# Mutating a nanobody against a DUF4286 protein

The target was a DUF4286 domain-containing protein from *Bergeyella zoohelcum*.

Target sequence: MAILSVSFHATPEKIEDWKVYLQGSVMPWAKNFCGEKRVLLSEIETEVVAEGKNYNLLLFFDNATLRNHFFDEKIALLIKDITATFGNEVMVFPSKLNQI

Starting nanobody, numbered sequentially along the chain: QVQLVQSGGGLVQAGGSLRLSCAASVRTFSDYSFGWYRQAPGKQRELVADISSKGRIVYADSGKGRFTISRDNAKNTVYLQMNRLKPEDTAVYYCHALSLARSLKDAWGQGTQVTVSS

Predicted starting complex, target first:
Amino acid sequence: MAILSVSFHATPEKIEDWKVYLQGSVMPWAKNFCGEKRVLLSEIETEVVAEGKNYNLLLFFDNATLRNHFFDEKIALLIKDITATFGNEVMVFPSKLNQI
Amino acid sequence: QVQLVQSGGGLVQAGGSLRLSCAASVRTFSDYSFGWYRQAPGKQRELVADISSKGRIVYADSGKGRFTISRDNAKNTVYLQMNRLKPEDTAVYYCHALSLARSLKDAWGQGTQVTVSS
């Protein structure tokens, strides 16, 4: 089991549009590759008055070869699509995670 | 809008081989990544193989060592060569495309039945 963590920060101006894109575009795309039960989307708890909102997408893969392929070949395309749609209003921070 | 037309499925005895084809109606075929997925009755669709726009390949464990994905940019076609077929490979196989420009907006082929008899 290999893990990819993708964190997002959306500004207040784009939170509602981001939530629509996240559920309508990102989630189906991730579930197609990883499988329905291999994708977990969470809102990251922040202080009540924080500027914008943070989200985390956890992706689970049978092995590191599949995860590394997805990271190398698909995440760059996701970042490109997000930049074209939201500019700097949504920031993306992917991380490869190894269970310890 | 990408249209994907599949061919090459059918009935084969266990141990046999099939080659699936997926022809794409696009001007910029090299900008696409492609995958093959399969769905057996009562199961969720699952990844079989993926090939990126740069030609990098990964296989799911179910067909690893028996299946080969390839792309022919001159013919705008993606292939799945399936060797040493088993009854558990029986499923509808789908080709899938994502572009570099619209990577989250996908296209699916119509599906090709593969039936492996024991």

All structures and binding effects described here were predicted, not measured.

## CDR2 and the CDR3 loop

The first mutant changed the binder's isoleucine 57 to threonine, which appeared in the model to leave binding unaffected. Both side chains only grazed target His69, so this CDR2 position probably had little to gain or lose. The starting design remained the parent sequence.

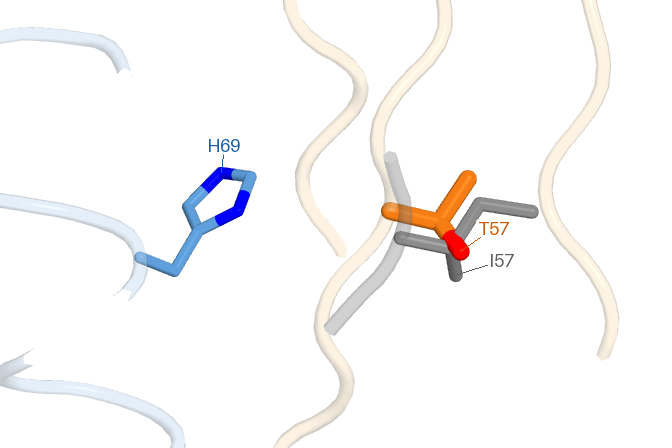
Isoleucine 57 to threonine near His69, with the old side chain gray, the new one orange and target residues blue. Here and below, any dashes link polar atoms that lie close in one sampled model; the text goes by what most predictions agree on, which may be fewer bonds.

When arginine 56 to asparagine and leucine 104 to arginine were applied together, predicted binding weakened. In CDR2, a salt bridge to target Glu73 became a hydrogen bond. In CDR3, Leu104 had rested against target Ser25, Val26, Trp29 and Leu78, whereas arginine found no stable contact, perhaps because its charge suited that largely nonpolar patch poorly. The binder's Asp106 also lost its hydrogen bond to target Asn32.

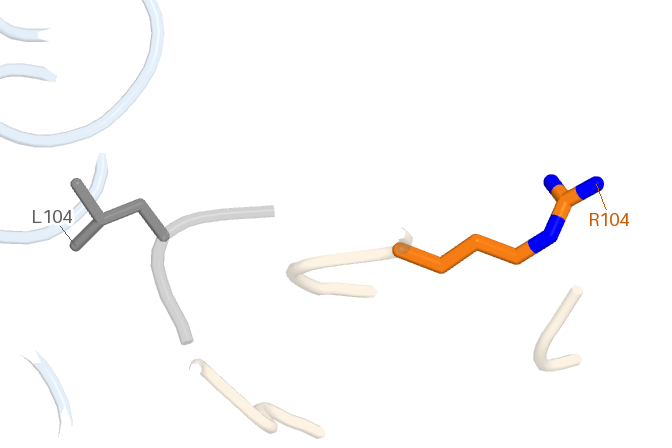
Leucine 104 to arginine, with the old binder overlaid on the new pose and no target residue near enough to draw.

With serine 103 to arginine and leucine 104 to methionine, the binder was expected to bind much as before. Arg103, like serine, merely brushed target Asp81. Methionine kept contact with target Ser25 and Trp29, suggesting that another hydrophobic residue could serve here. The Asp106 hydrogen bond disappeared again, without evident cost.

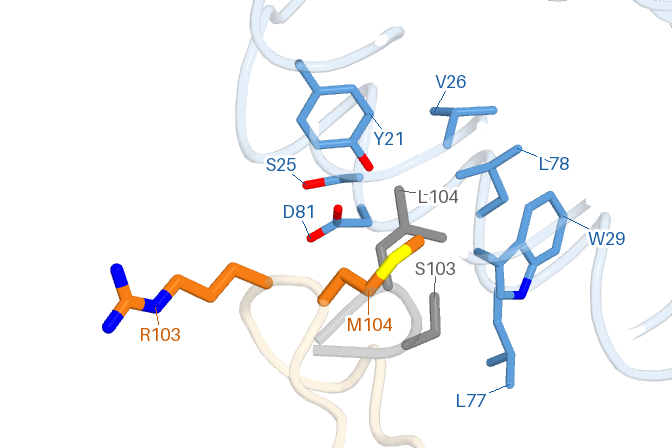
Serine 103 to arginine and leucine 104 to methionine, with target residues including Ser25, Trp29 and Asp81.

Next came lysine 54 to isoleucine with arginine 56 to phenylalanine, which greatly worsened predicted binding. Ile54 stayed marginal, and Phe56 lay against target Glu73 without arginine's salt bridge. Removing both positive charges beside this acidic residue was a plausible cause.

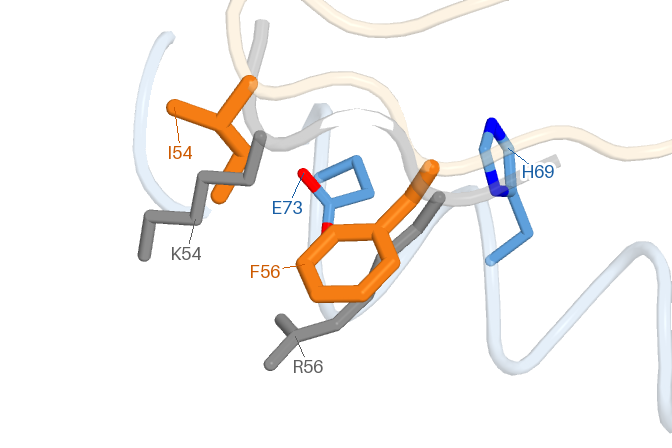
Lysine 54 to isoleucine and arginine 56 to phenylalanine near target His69 and Glu73.

Modeled alone, aspartate 106 to valine appeared to impair binding. Valine could not hydrogen-bond to target Asn32, and the binder's Leu104 slipped away from target Val26 and Leu78. Similar losses had been tolerated in the methionine mutant, so the contacts did not fully explain this.

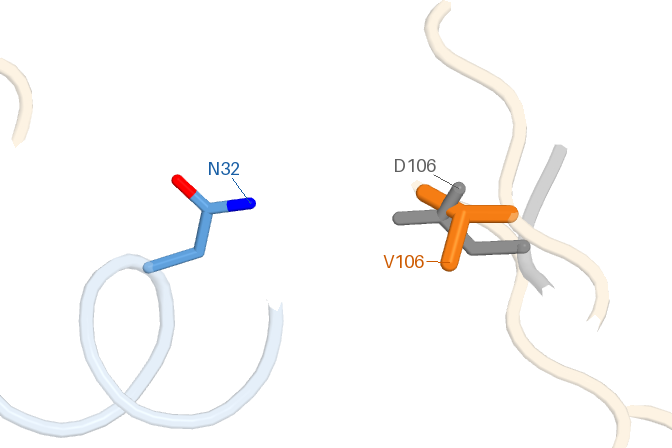
Aspartate 106 to valine near target Asn32.

When serine 52 to lysine was combined with histidine 96 to asparagine, predicted binding fell sharply. Lys52 formed a salt bridge to target Glu73 and Asn96 a hydrogen bond to target Lys74, but the binder shifted. Its Ser33, Tyr37 and Leu47 lost their contacts with target Lys74, Asn32 and Phe33, respectively. The new interactions apparently could not compensate.

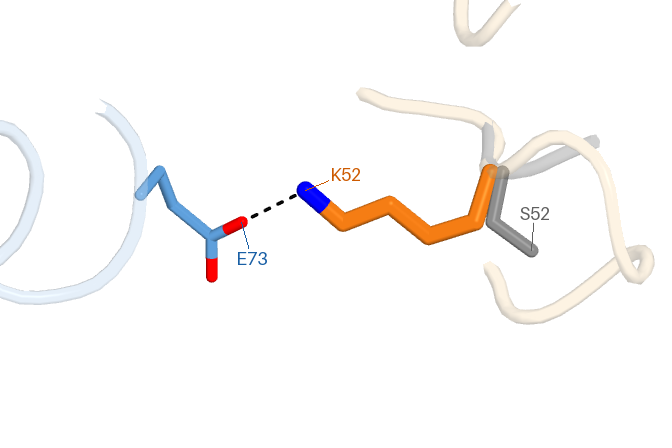
Serine 52 to lysine beside target Glu73, with the old binder overlaid on the new pose.

With lysine 54 to arginine and serine 103 to glycine, the binder was predicted to bind more tightly. Both original residues had scarcely reached the target. Arg54 now made a salt bridge to target Glu73 and a hydrogen bond to the backbone of Asp72. The backbone of Gly103 hydrogen-bonded to target Ser25 and Asp81, perhaps helped by glycine's flexibility, and the binder's Leu100 gained contact with target Trp29 and Lys74. Either mutation could have contributed, and both entered the parent sequence.

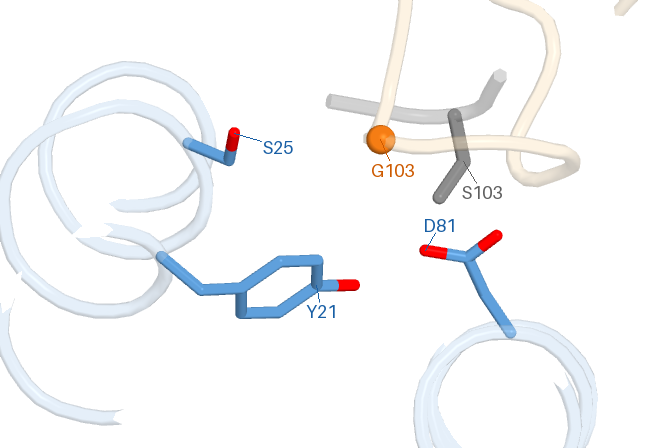
Serine 103 to glycine near target Tyr21, Ser25 and Asp81, with the old binder overlaid on the new pose.

## The edge of CDR3 and the polar center

Alanine 101 to leucine tended to leave computed binding alone. Alanine had grazed target Asp81, and leucine added only glancing contact with Leu77 and Lys80, as might be expected at the rim of an interface.

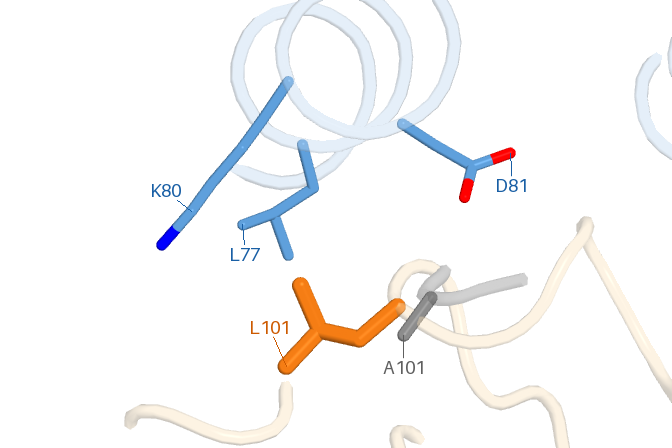
Alanine 101 to leucine near target Leu77, Lys80 and Asp81.

Aspartate 50 to tryptophan, modeled with serine 52 to tyrosine, appeared to impair binding severely. Asp50 had touched target Phe33, hydrogen-bonded to His69 and formed a salt bridge with Lys74, while Ser52 had hydrogen-bonded to target Glu73. The mutant could not be placed reliably, possibly because two large rings crowded this polar network.

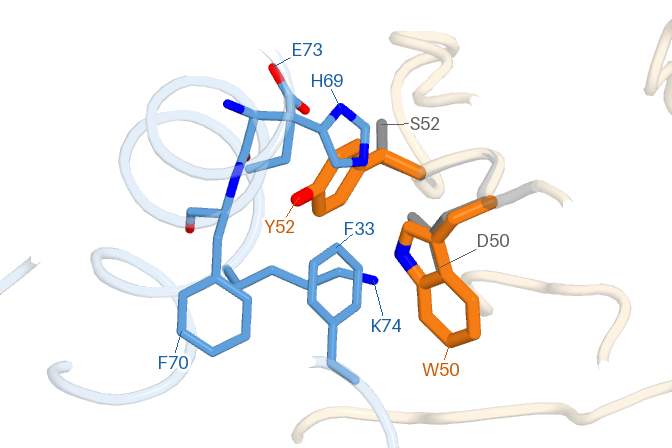
Aspartate 50 to tryptophan and serine 52 to tyrosine, overlaid on the parent's pose near target Phe33, His69, Glu73 and Lys74.

When alanine 101 to isoleucine was applied, predicted binding stayed about the same. Isoleucine made no lasting contact, even with target Asp81, again suggesting a peripheral position. Neither mutation at 101 was kept.

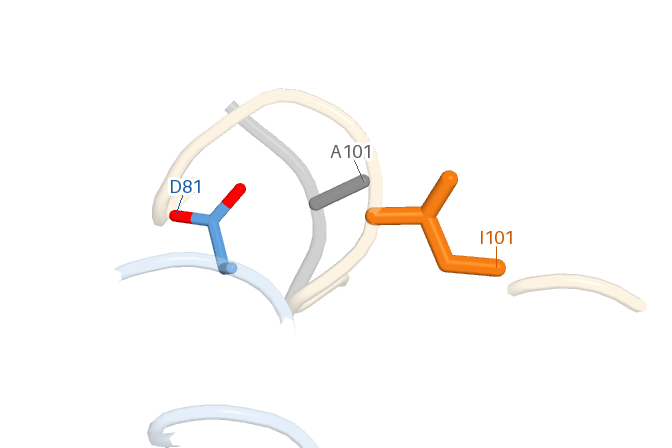
Alanine 101 to isoleucine near target Asp81.

## The surfaces around Trp29 and Glu73

With tyrosine 59 to phenylalanine and leucine 104 to isoleucine, the binder was expected to bind more strongly. Position 59 still only skimmed target Leu66. Ile104 lay against target Tyr21 and Ser25, giving up leucine's contacts with Val26, Trp29 and Leu78, while the binder's Tyr37 gained contact with target Phe33. The branched side chain may have fitted better, but the contacts offered no clear explanation, and neither mutation was tested alone. Both joined the parent sequence.

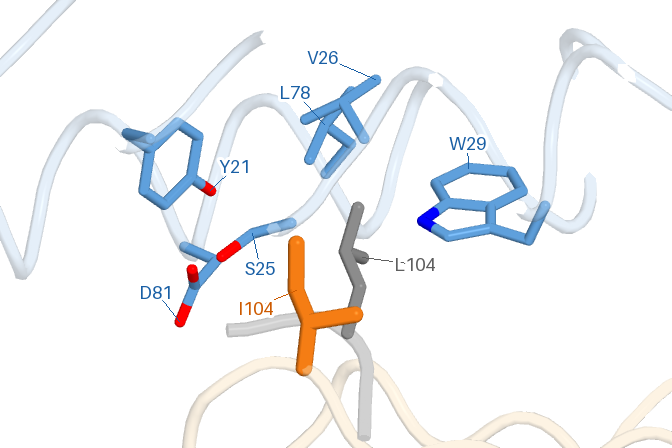
Leucine 104 to isoleucine among target residues including Tyr21, Ser25 and Trp29.

Arginine 56 to serine made little difference to predicted binding. In this parent sequence, Arg56 simply rested against target Glu73, and serine did likewise. The binder's Arg54 now supplied the salt bridge, which probably made the second arginine dispensable.

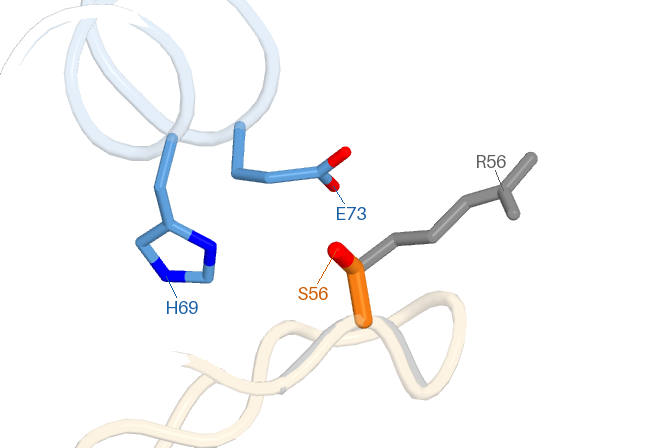
Arginine 56 to serine near target His69 and Glu73.

The next mutant paired serine 33 to tryptophan with arginine 54 to asparagine, and modeled binding was much poorer. In CDR1, tryptophan spread across target Glu73, Lys74 and Leu77 but forfeited serine's hydrogen bond to Lys74. Asn54 could not keep the salt bridge to target Glu73, although the binder's Arg56 took it up again. Added bulk or lost polar bonds could have been responsible.

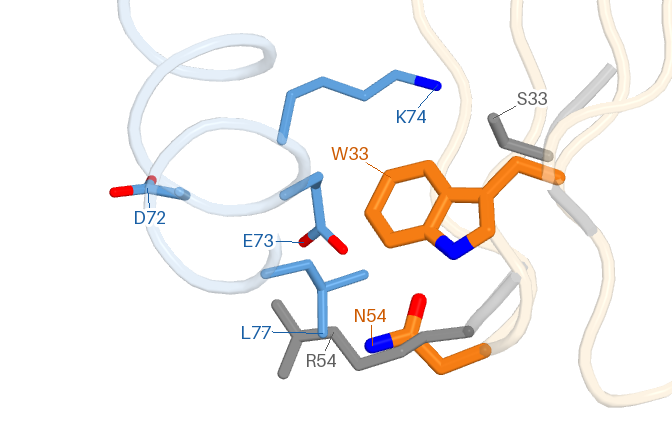
Serine 33 to tryptophan and arginine 54 to asparagine near target Asp72, Glu73, Lys74 and Leu77.

When aspartate 106 to threonine was applied, predicted binding strengthened. Asp106 no longer had a stable partner in this parent sequence. Threonine lightly touched target Trp29, and the binder's Leu100 gained contact with target Leu78. A small, uncharged but polar residue may have let CDR3 settle better; the similarly sized valine had hurt in a parent where aspartate still had its hydrogen bond. Thr106 was carried forward.

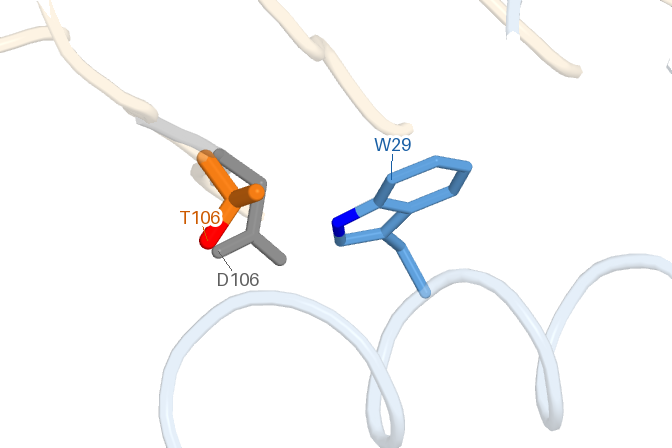
Aspartate 106 to threonine beside target Trp29.

With isoleucine 57 to threonine and threonine 106 to glutamine, the binder was expected to bind less well. Position 57 again only grazed target His69, while glutamine made fuller contact with target Trp29. The earlier neutral result for Thr57 cast suspicion on glutamine, though the contacts did not explain the decline.

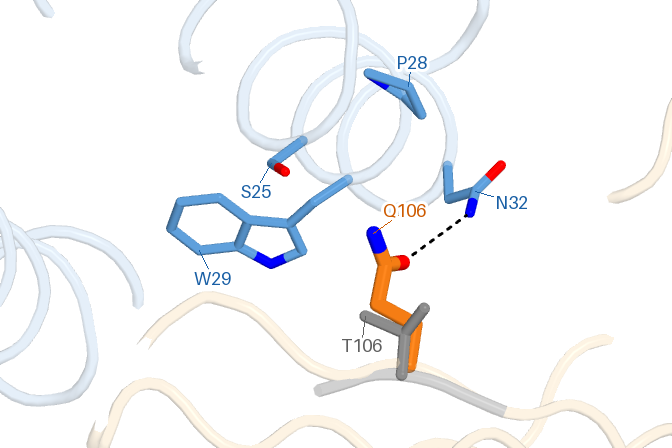
Threonine 106 to glutamine near target Ser25, Pro28, Trp29 and Asn32.

## The His69–Lys74 site and the CDR3 side chains

Aspartate 50 to histidine greatly worsened predicted binding, and no dependable pose emerged. Histidine was larger and lacked the negative charge that had paired with target Lys74. As a single mutation, it showed the sensitivity of position 50 directly.

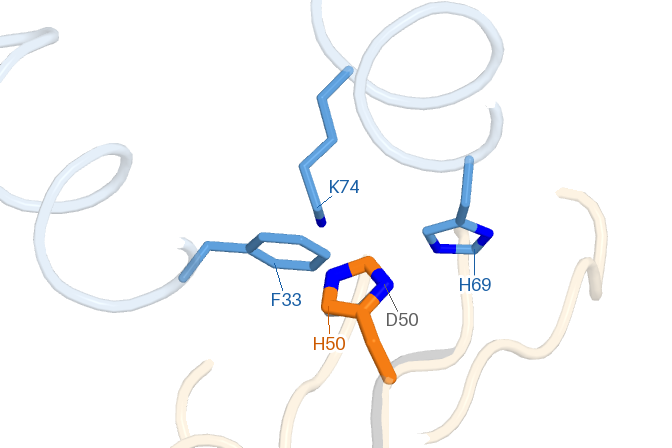
Aspartate 50 to histidine, overlaid on the parent's pose near target Phe33, His69 and Lys74.

Modeled together, aspartate 50 to leucine and glycine 103 to asparagine also appeared highly damaging, leaving the binder's position uncertain. Leucine resembled aspartate in shape but could not bond to target His69 or Lys74. Asparagine might also have disturbed the backbone hydrogen bond from position 103 to target Asp81.

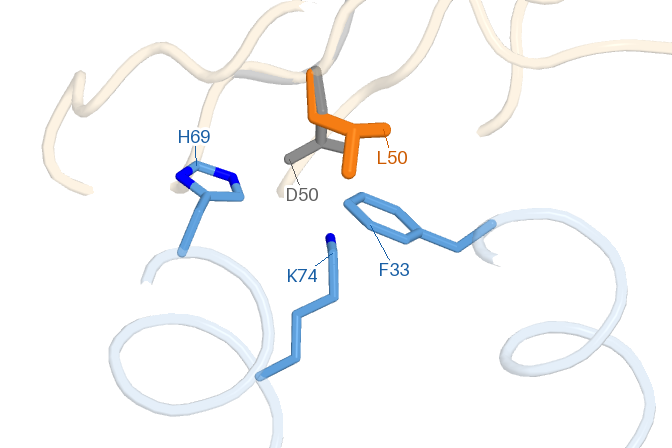
Aspartate 50 to leucine, overlaid on the parent's pose near target Phe33, His69 and Lys74.

When leucine 98 to arginine and isoleucine 104 to glycine were applied, predicted binding dropped steeply and no credible complex was obtained. Leu98 had leaned on target Trp29, and Ile104 on target Tyr21 and Ser25. Adding a charge at one site and removing the side chain at the other probably undid CDR3's hydrophobic grip.

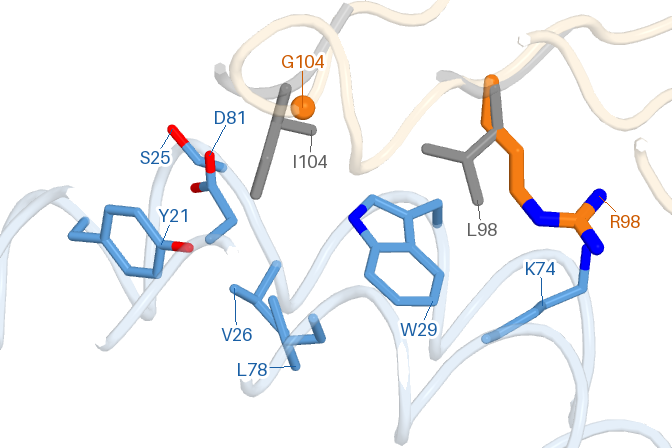
Leucine 98 to arginine and isoleucine 104 to glycine, overlaid on the parent's pose near target residues including Tyr21, Ser25 and Trp29.

With aspartate 50 to serine, the binder was predicted to bind far less well, again without a trustworthy pose. Serine was too small for crowding to be a likely cause. All the replacements at 50 had instead shared the loss of the carboxylate that engaged target His69 and Lys74.

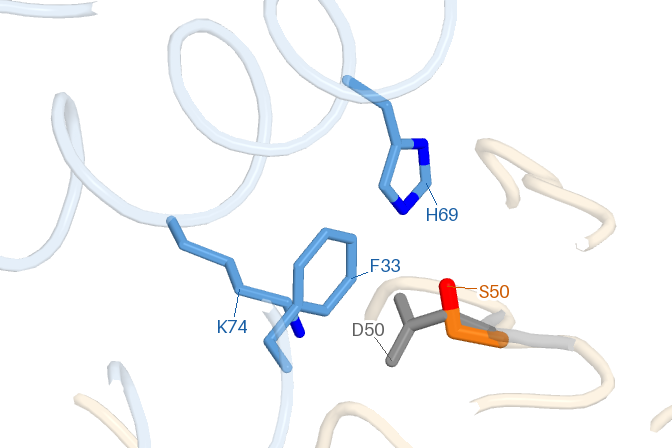
Aspartate 50 to serine, overlaid on the parent's pose near target Phe33, His69 and Lys74.

## The interface as a whole

The best design carried Arg54, Phe59, Gly103, Ile104 and Thr106. It was predicted to bind far better than the starting nanobody, with a confidently modeled interface.

Final sequence: QVQLVQSGGGLVQAGGSLRLSCAASVRTFSDYSFGWYRQAPGKQRELVADISSRGRIVFADSGKGRFTISRDNAKNTVYLQMNRLKPEDTAVYYCHALSLARGIKTAWGQGTQVTVSS

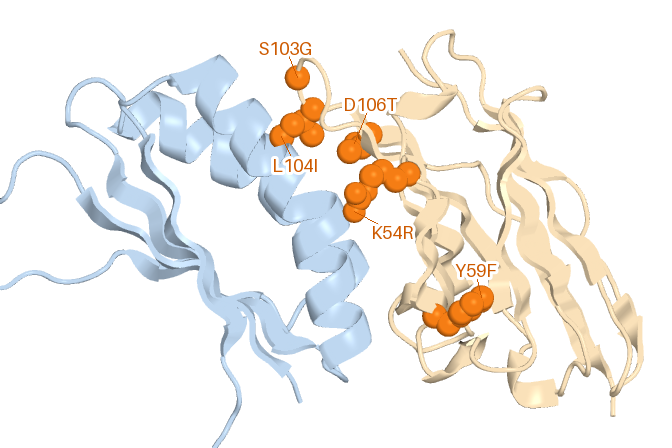
The final complex, with the target pale blue, the binder pale orange and the mutated side chains as orange spheres.

The predictions favored a polar center, with the binder's Asp50 facing target His69 and Lys74. Around it, Ser33 and Ser52 hydrogen-bonded to target Lys74 and Glu73, and Arg54 gave Glu73 a positive partner.

They also favored hydrophobic CDR3 side chains: Leu98 and Leu100 on the target surface around Trp29, and Ile104 against target Tyr21 and Ser25. The preferred design had glycine at 103, its backbone bonded to target Asp81, and a small, neutral threonine at 106. The binder's Tyr37, Leu47 and Trp108 covered target Asn32 and Phe33, and its Val58 met target Thr65, Leu66 and His69, although these positions were never varied.

Binder positions 57 and 101 tolerated the mutations tried, as did 56 once Arg54 was present. The predictions argued most clearly against replacing Asp50. On the less direct evidence of paired mutations, they also argued against bulky residues at 33 or 52, removing both positive charges near target Glu73, and charging or truncating the hydrophobic side chains of CDR3.